# Tuning a nanobody against an actinomycete DUF4232 protein

The target was a DUF4232 domain-containing protein from Actinomycetes, possibly just one domain of it. The site combined strands and loops, with hydrophobic side chains set among several aspartates.

Target sequence: MTTVSRRLGALLSAGALLAACDAPGPPPLPPTPPPTATTAACVDGVRLTAGPVDAASGLRAMGIVLENCGTRPYTLHGFPVVRVLDDQRAAVDVTVGNGSEPVSAKDSWDAPARAVTVPPGGTARARVLWRNTVTAGDPVIATYLSVAPTKGAKEQLLTPDGGLDLGTTGRLAVNAWTDAG

Starting nanobody (VHH, 126 residues): QVQLVESGGGLVQAGGSLRLSCAVSGRISSRHFMGWFRQAPGKEREFVAGILWNGGGTYVADSAKGRFTISRDNAKNSVYLQMDSLKPEDTALYYCAALENSSGYGFLKSSRFDYWGQGTQVTVSS

Structure prediction before any mutation:
């Protein structure tokens, strides 16, 4: 509840000048565009999309889909380059390993690192894995994955649903790119 | 806004069990972190257990590991603390709390939590 303020200018006997008289209201704003479905940006011919986070018995997995939204073939070399960031986009001290070990002994998405050429409109996939184990120390939840499709490419931010609940593990694994068909 | 109402406290003999419930109303997202805290007379409020609203991450204080289990029921918008093998040292006022954004370190500290219930008393007789 705010006290009604007195306006100094309003105390003069020139009441009409308080005119705040029927000044026309501002013109109506243009219509707000309809909300757009969230669509990942096309960055240098690459669109990265995070899948849902699958969780079982403390293990988390999230697919990454790469779409070639450019006009030329895009060649991927082995693994996505991944960094883990907090909500202020500062690096979290996490070791990112190529391949599912030691985070998981097996992952059906693990493939040998190789070059994968994605035609325009085509896709490739990889998956990130982490555990939420807490042993000793202060657990952490990270907010973003910063992902470059290949070394030297521009990074794109992915936001895993519910965050990256890394516990005290300090580890995240990523699969090599494979052709998604 | 989030509103929290605890229930299920009471008197129980050592070795017994209780289940605390926290009914949650208001807007909840997958980024919300729900926690149980307790405060014994003359002591500071301490973290007991917590769970991410998406059901993924659970956290249990060392004093409660192996004895207390936290769970969530989305259909009932509720968080539960199952307390087994209760000891007289567990006697305290138990609070449900919610943290709106659980990112980073230190998210288990009471000072991080945005919403609090009024508490439910647990008394464990020897």
């Amino acid at each position: 509840m705010t006290t009604v303020s007195r306006r100094l200018g309003a105390l003069l006997s020139a009441g009409a000048l308080l005119a705040a008289c029927d000044a026309p209201g501002p013109p109506p704003l243009p219509p707000t565009p309809p909300p757009t479905a969230t669509t990942a940006a096309c960055v240098d011919g690459v669109r990265l999309t995070a899948g849902p986070v699958d969780a079982a018995s403390g293990l988390r997995a999230m697919g990454i889909v790469l779409e070639n939204c450019g006009t030329r073939p895009y060649t991927l070399h082995g693994f996505p380059v991944v960094r883990v960031l907090d909500d202020q986009r500062a690096a979290v001290d996490v070791t990112v390993g190529n391949g599912s070990e030691p985070v998981s002994a097996k992952d059906s998405w693990d493939a040998p690192a190789r070059a994968v050429t994605v035609p325009p409109g085509g896709t490739a996939r990889a998956r990130v894995l982490w555990r939420n184990t807490v042993t000793a120390g202060d657990p952490v939840i990270a907010t973003y994955l910063s992902v470059a499709p290949t070394k030297g490419a521009k990074e794109q931010l992915l936001t895993p649903d519910g965050g990256l609940d890394l516990g005290t593990t300090g580890r995240l694994a990523v699969n090599a790119w494979t052709d998604a068909g | 806004q989030v509103q929290l109402v605890e229930s299920g406290g009471g008197l129980v003999q050592a070795g017994g069990s209780l289940r605390l419930s926290c009914a949650v109303s208001g807007r909840i997202s997958s980024r919300h972190f729900m926690g149980w805290f307790r405060q014994a007379p003359g002591k500071e409020r301490e973290f007991v257990a917590g769970i991410l609203w998406n059901g993924g991450g659970t956290y249990v204080a060392d004093s409660a590991k192996g004895r207390f289990t936290i769970s969530r029921d989305n259909a009932k918008n509720s968080v539960y603390l199952q307390m087994d093998s209760l000891k007289p040292e567990d006697t305290a006022l138990y609070y449900c709390a919610a943290l709106e954004n659980s990112s980073g370190y230190g998210f288990l500290k009471s000072s991080r939590f945005d919403y609090w219930g009024q508490g439910t008393q647990v008394t464990v007789s020897s």

Both chains were numbered sequentially, without an antibody numbering scheme. Every structure and binding outcome here was computed, and none was measured.

In the starting model, the binder's CDR3 ran along target residues Asp138 to Ile141 and also reached Asp87 and Thr143. CDR2 met target Arg60, Val134, Pro139 and Asp165, while CDR1 hydrogen-bonded to Asp161. Each step was made on the running best and compared with it, and all replacements were in the binder.

## The CDR2 and CDR3 contact surfaces

The first step changed Gly56 to Ser, Ser102 to Glu and Leu108 to Asn, and gave a poorer predicted binder. Gly56 had made a backbone hydrogen bond to target Arg60, Ser102 had grazed Ile141, and Leu108 had rested on Pro139. The variant could not be placed reliably. Putting charged or polar groups beside two hydrophobic target residues may have hurt, but the three effects were inseparable.

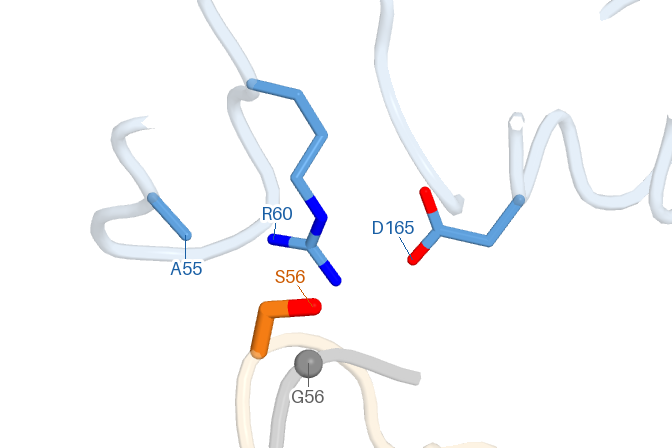
Gly56 to Ser near target Ala55, Arg60 and Asp165, with the old side chain gray, the new one orange and target residues blue. These views use one predicted model apiece and draw its polar contacts as dashes; the text follows the consensus of the predictions, so the two can differ.

Tyr59 to Val with Tyr105 to Trp was predicted to impair binding. Tyr59 had covered target Val134 and Pro139, and Tyr105 had lain against Asp138 and Val140. No dependable pose emerged. Valine may have been too short, tryptophan too bulky, or both.

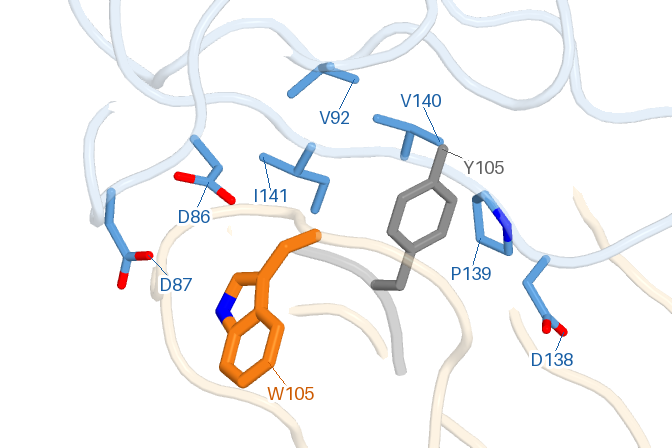
Tyr105 to Trp among target residues including Asp87, Asp138 and Val140.

With Leu52 to Arg, predicted affinity decreased. Leucine had packed against target Asp165, so a salt bridge might have seemed plausible, yet the model found no convincing arrangement. A nearby acid was evidently not enough, perhaps because the long, charged side chain did not fit the space.

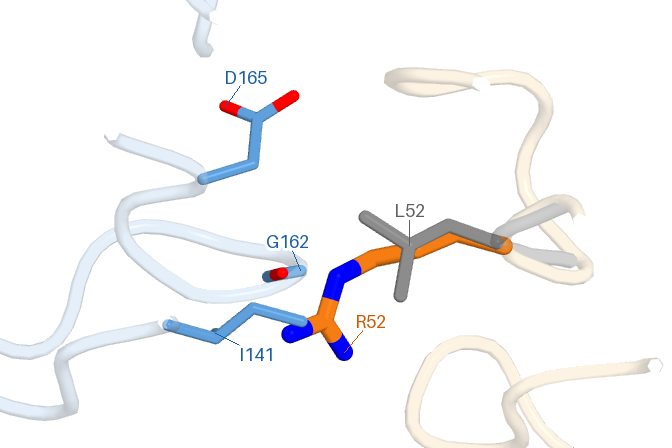
Leu52 to Arg, overlaid on the earlier pose, with target Ile141, Gly162 and Asp165.

## Around target Arg60, Asp165 and Ile141

Gly56 to Val together with Gly57 to Ala made a far better predicted binder. Ala57 packed on target Asp165, which glycine had only brushed, while Val56 gave up the backbone hydrogen bond to Arg60 and kept only marginal contact. As the pose shifted, binder Asn101 gained a hydrogen bond to target Asp87, binder Ser30 lost its bond to Asp161, and binder Leu52 left Asp165.

That mixed exchange did not obviously explain so large a gain. Replacing two flexible glycines may have steadied CDR2. Both replacements were carried forward.

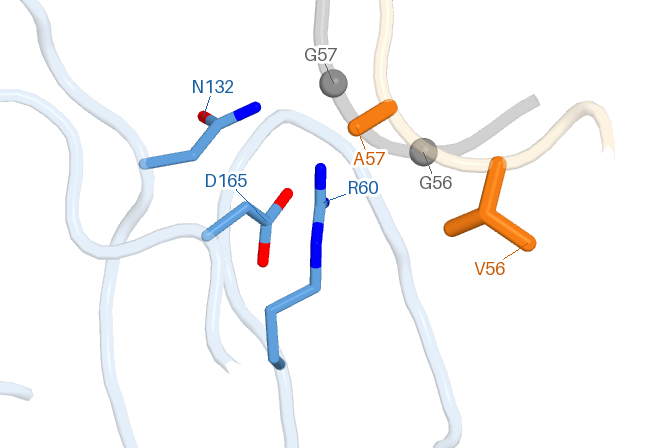
Gly56 to Val and Gly57 to Ala beside target Arg60, Asn132 and Asp165.

Ser102 to Val was predicted to improve binding. Serine had hardly reached target Ile141, whereas valine packed against it, and the binder adopted a different pose. A branched hydrocarbon plausibly suited isoleucine better than a small hydroxyl did. This variant became the running best.

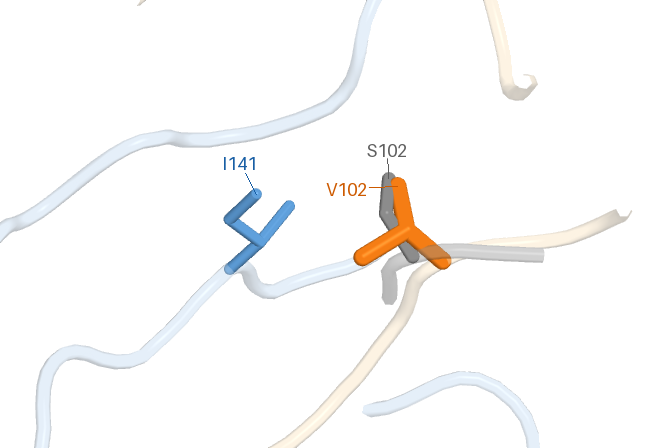
Ser102 to Val at target Ile141, with the old binder overlaid on the new pose.

Predicted affinity increased when the next step changed Arg27 to Thr, Ile28 to Val and Val56 to Arg. Arg27 had only skimmed target Leu29, and neither new CDR1 residue held a steady contact. In the running best, Val56 had by then settled on target Ala55 and Arg60, with the backbone bond to Arg60 restored.

In a shifted pose, Arg56 kept that bond, packed on Val53 and Ala55, and added a hydrogen bond to the backbone of Asp161. Arginine's long hydrocarbon stem and polar tip could serve both roles, although this step did not isolate its contribution. All three replacements were kept.

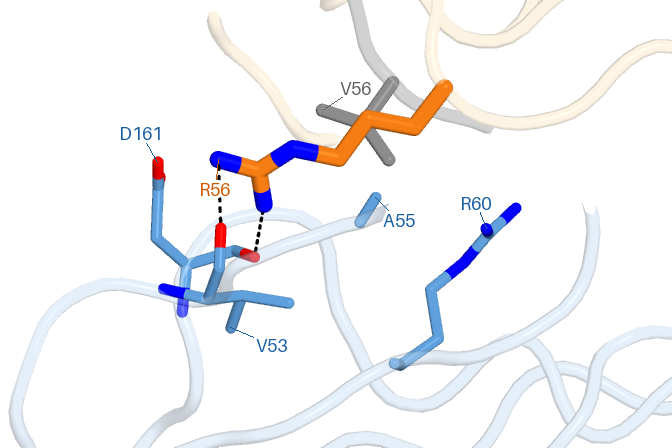
Val56 to Arg with target Val53, Ala55, Arg60 and Asp161.

## The Pro139 patch and the CDR1 edge

Phe107 to Trp produced a much poorer predicted binder. Phenylalanine had spanned target Pro139, Val140 and Ile141. Tryptophan kept Pro139 and Ile141 and hydrogen-bonded to the Pro139 backbone, but lost Val140. The pose shifted, and binder Arg31 gained a hydrogen bond to target Thr143. The added bonds apparently could not make up for a poorer fit of the larger ring.

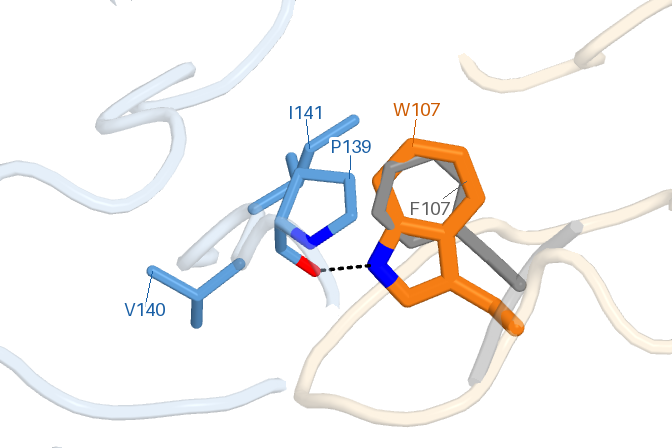
Phe107 to Trp against target Pro139, Val140 and Ile141.

Combining Ser30 to Asn, Arg31 to Ser and Tyr59 to Val was predicted to impair binding severely. In the running best, Ser30 had hydrogen-bonded to target Asp161 and the Gly162 backbone, Arg31 had leaned on Gly162, and Tyr59 had covered Val134 and Pro139. The variant had no trustworthy pose, possibly because it disturbed two separate contact areas at once.

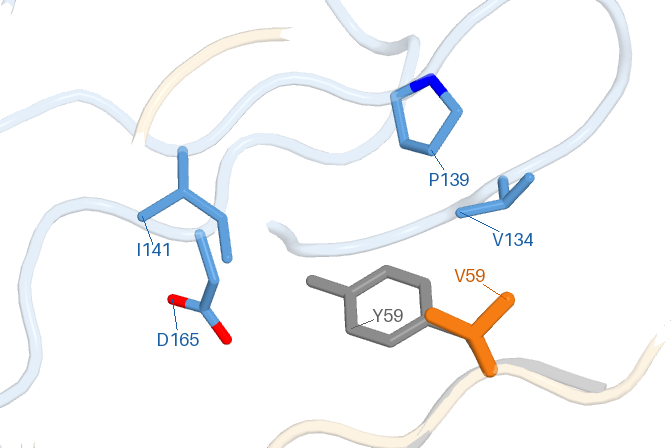
Tyr59 to Val, superimposed on the earlier pose, near target Val134 and Pro139.

After Ser30 to Ile, Gly106 to Arg and Phe107 to Asp, predicted affinity decreased sharply, and the binder's placement became uncertain. Isoleucine lacked the hydroxyl that Ser30 had offered to target Asp161. Arginine may have crowded the spot where the Gly106 backbone had bonded to Asp138, and aspartate put a charge where Phe107 had met hydrophobic side chains. Any of these could have contributed.

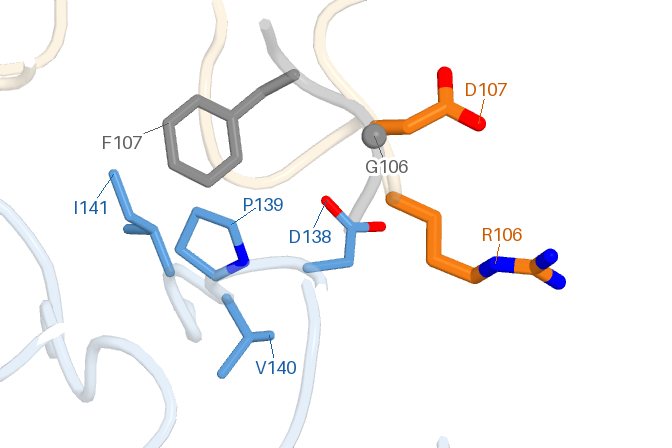
Gly106 to Arg and Phe107 to Asp, overlaid on the earlier pose, along target Asp138 to Ile141.

Tyr59 to Leu, made alone, was a far poorer predicted binder. Leucine still packed on target Val134 but no longer on Pro139. Aromatic rings often stack well against proline, so the result suggested that this position needed tyrosine's reach and flat face as well as hydrophobicity.

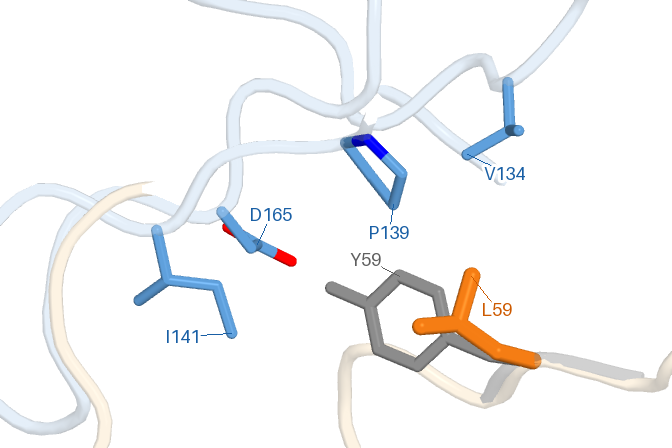
Tyr59 to Leu beside target Val134 and Pro139.

## The rim and center of the binding loops

The pairing of Asn101 to Ser and Tyr115 to Trp was predicted to impair binding. Neither original residue had a steady target contact in the running best. In the shifted pose, Ser101 just reached target Asp87, and Trp115 packed on Val4 near the target's N-terminus, outside the main site. These contacts did not explain the loss.

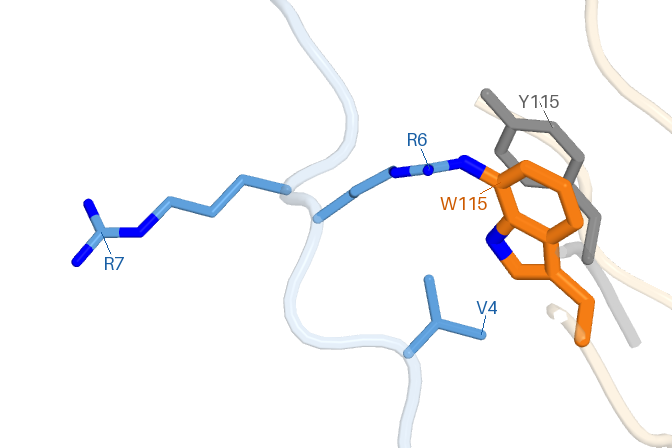
Tyr115 to Trp near target Val4, Arg6 and Arg7.

Changing Thr27 to Ser, Tyr59 to Thr and Leu108 to Gly caused a large decrease in predicted affinity. Thr27 had made no lasting contact, but Tyr59 and Leu108 had both packed on target Pro139. No reliable complex was modelled, perhaps because shrinking both left that proline uncovered.

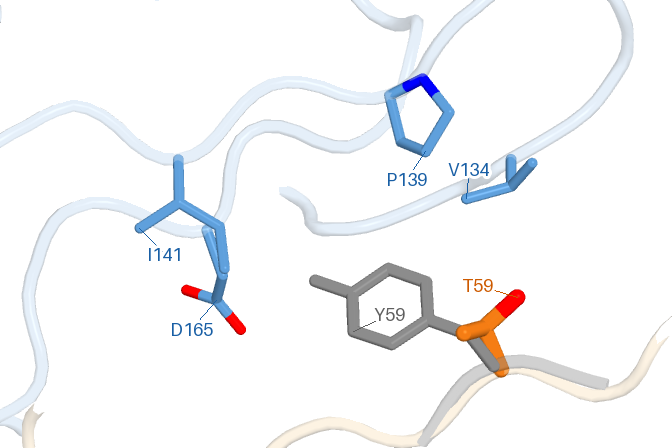
Tyr59 to Thr, placed on the earlier pose, with target Val134 and Pro139.

A step with Arg31 to Lys, Tyr59 to Trp and Gly104 to Ala also gave a much poorer predicted binder, with no well-defined pose. Arg31 had packed on target Gly162 and Tyr59 on Val134 and Pro139, while Gly104 had made a backbone-to-backbone hydrogen bond with Ile141. Such close backbone pairing might not tolerate even a methyl group, though the bulkier ring or the lysine could also have been responsible.

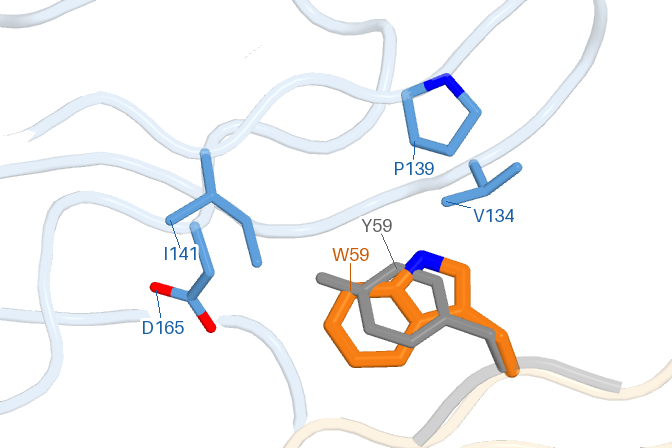
Tyr59 to Trp, superimposed on the earlier pose, next to target Val134 and Pro139.

Phe107 to Gly was predicted to impair binding greatly. It removed the ring that had lain across target Pro139, Val140 and Ile141, and the model could no longer position the binder with confidence. Taken with the tryptophan result, this suggested a patch that needed covering and suited a ring of phenylalanine's size.

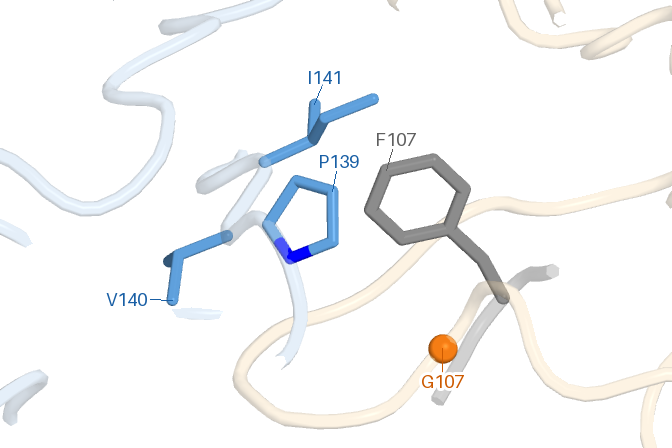
Phe107 to Gly at target Pro139, Val140 and Ile141.

Val28 to Ile left predicted affinity essentially unchanged. Neither side chain engaged the target consistently. Because this restored the starting residue, it implied that position 28 had contributed little to the earlier three-replacement gain. The running best kept valine.

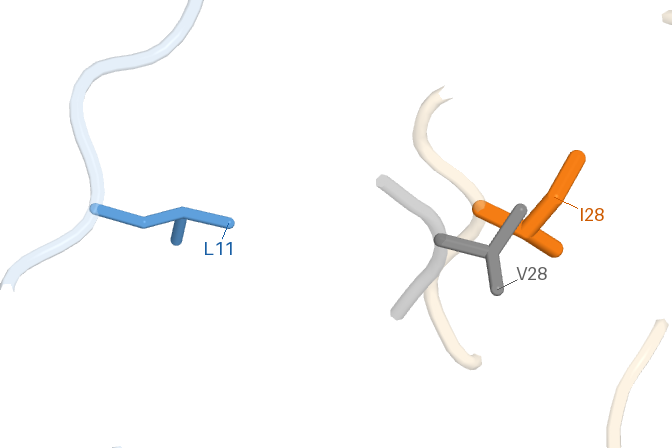
Val28 to Ile, shown with target Leu11.

## The whole interface

The best design overall came from the sixth step. It was a far better predicted binder than the starting nanobody, with a confidently modelled interface, and it carried Arg27 to Thr, Ile28 to Val, Gly56 to Arg, Gly57 to Ala and Ser102 to Val.

Final sequence: QVQLVESGGGLVQAGGSLRLSCAVSGTVSSRHFMGWFRQAPGKEREFVAGILWNGRATYVADSAKGRFTISRDNAKNSVYLQMDSLKPEDTALYYCAALENVSGYGFLKSSRFDYWGQGTQVTVSS

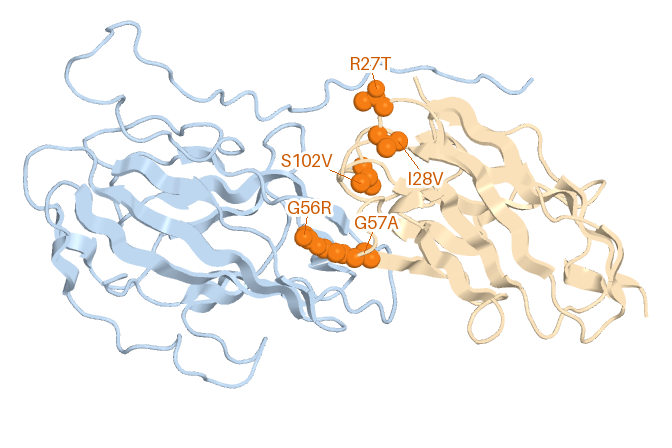
The final complex, with the target pale blue, the binder pale orange and side chains that differ from the start as orange spheres.

The predictions favored well-fitted hydrophobic cover over target Val134 and Pro139 to Ile141. The clearest evidence was for binder Phe107, Tyr59 and Val102, each tested by a single replacement. Leu52, which ended up on target Ile141, was preferred to arginine. Tyr105 and Leu108 completed the cover, though they were changed only in combinations.

Around that patch, the favored design kept binder Gly104 and Gly106 for backbone hydrogen bonds to target Ile141 and Asp138. Small hydroxyl side chains made further bonds, Ser30 to target Asp161 and Gly162, and the untested Ser103 to Asp87 and Thr143. In CDR2, the models favored a small Ala57 against target Asp165 and a long Arg56 reaching Val53, Ala55 and Asp161, both introduced alongside other changes.

The predictions argued against shrinking either aromatic residue at 59 or 107, enlarging Phe107, or adding a positive charge at 52 merely because an aspartate lay nearby. Extra hydrogen bonds or outlying contacts did not by themselves make a better predicted binder.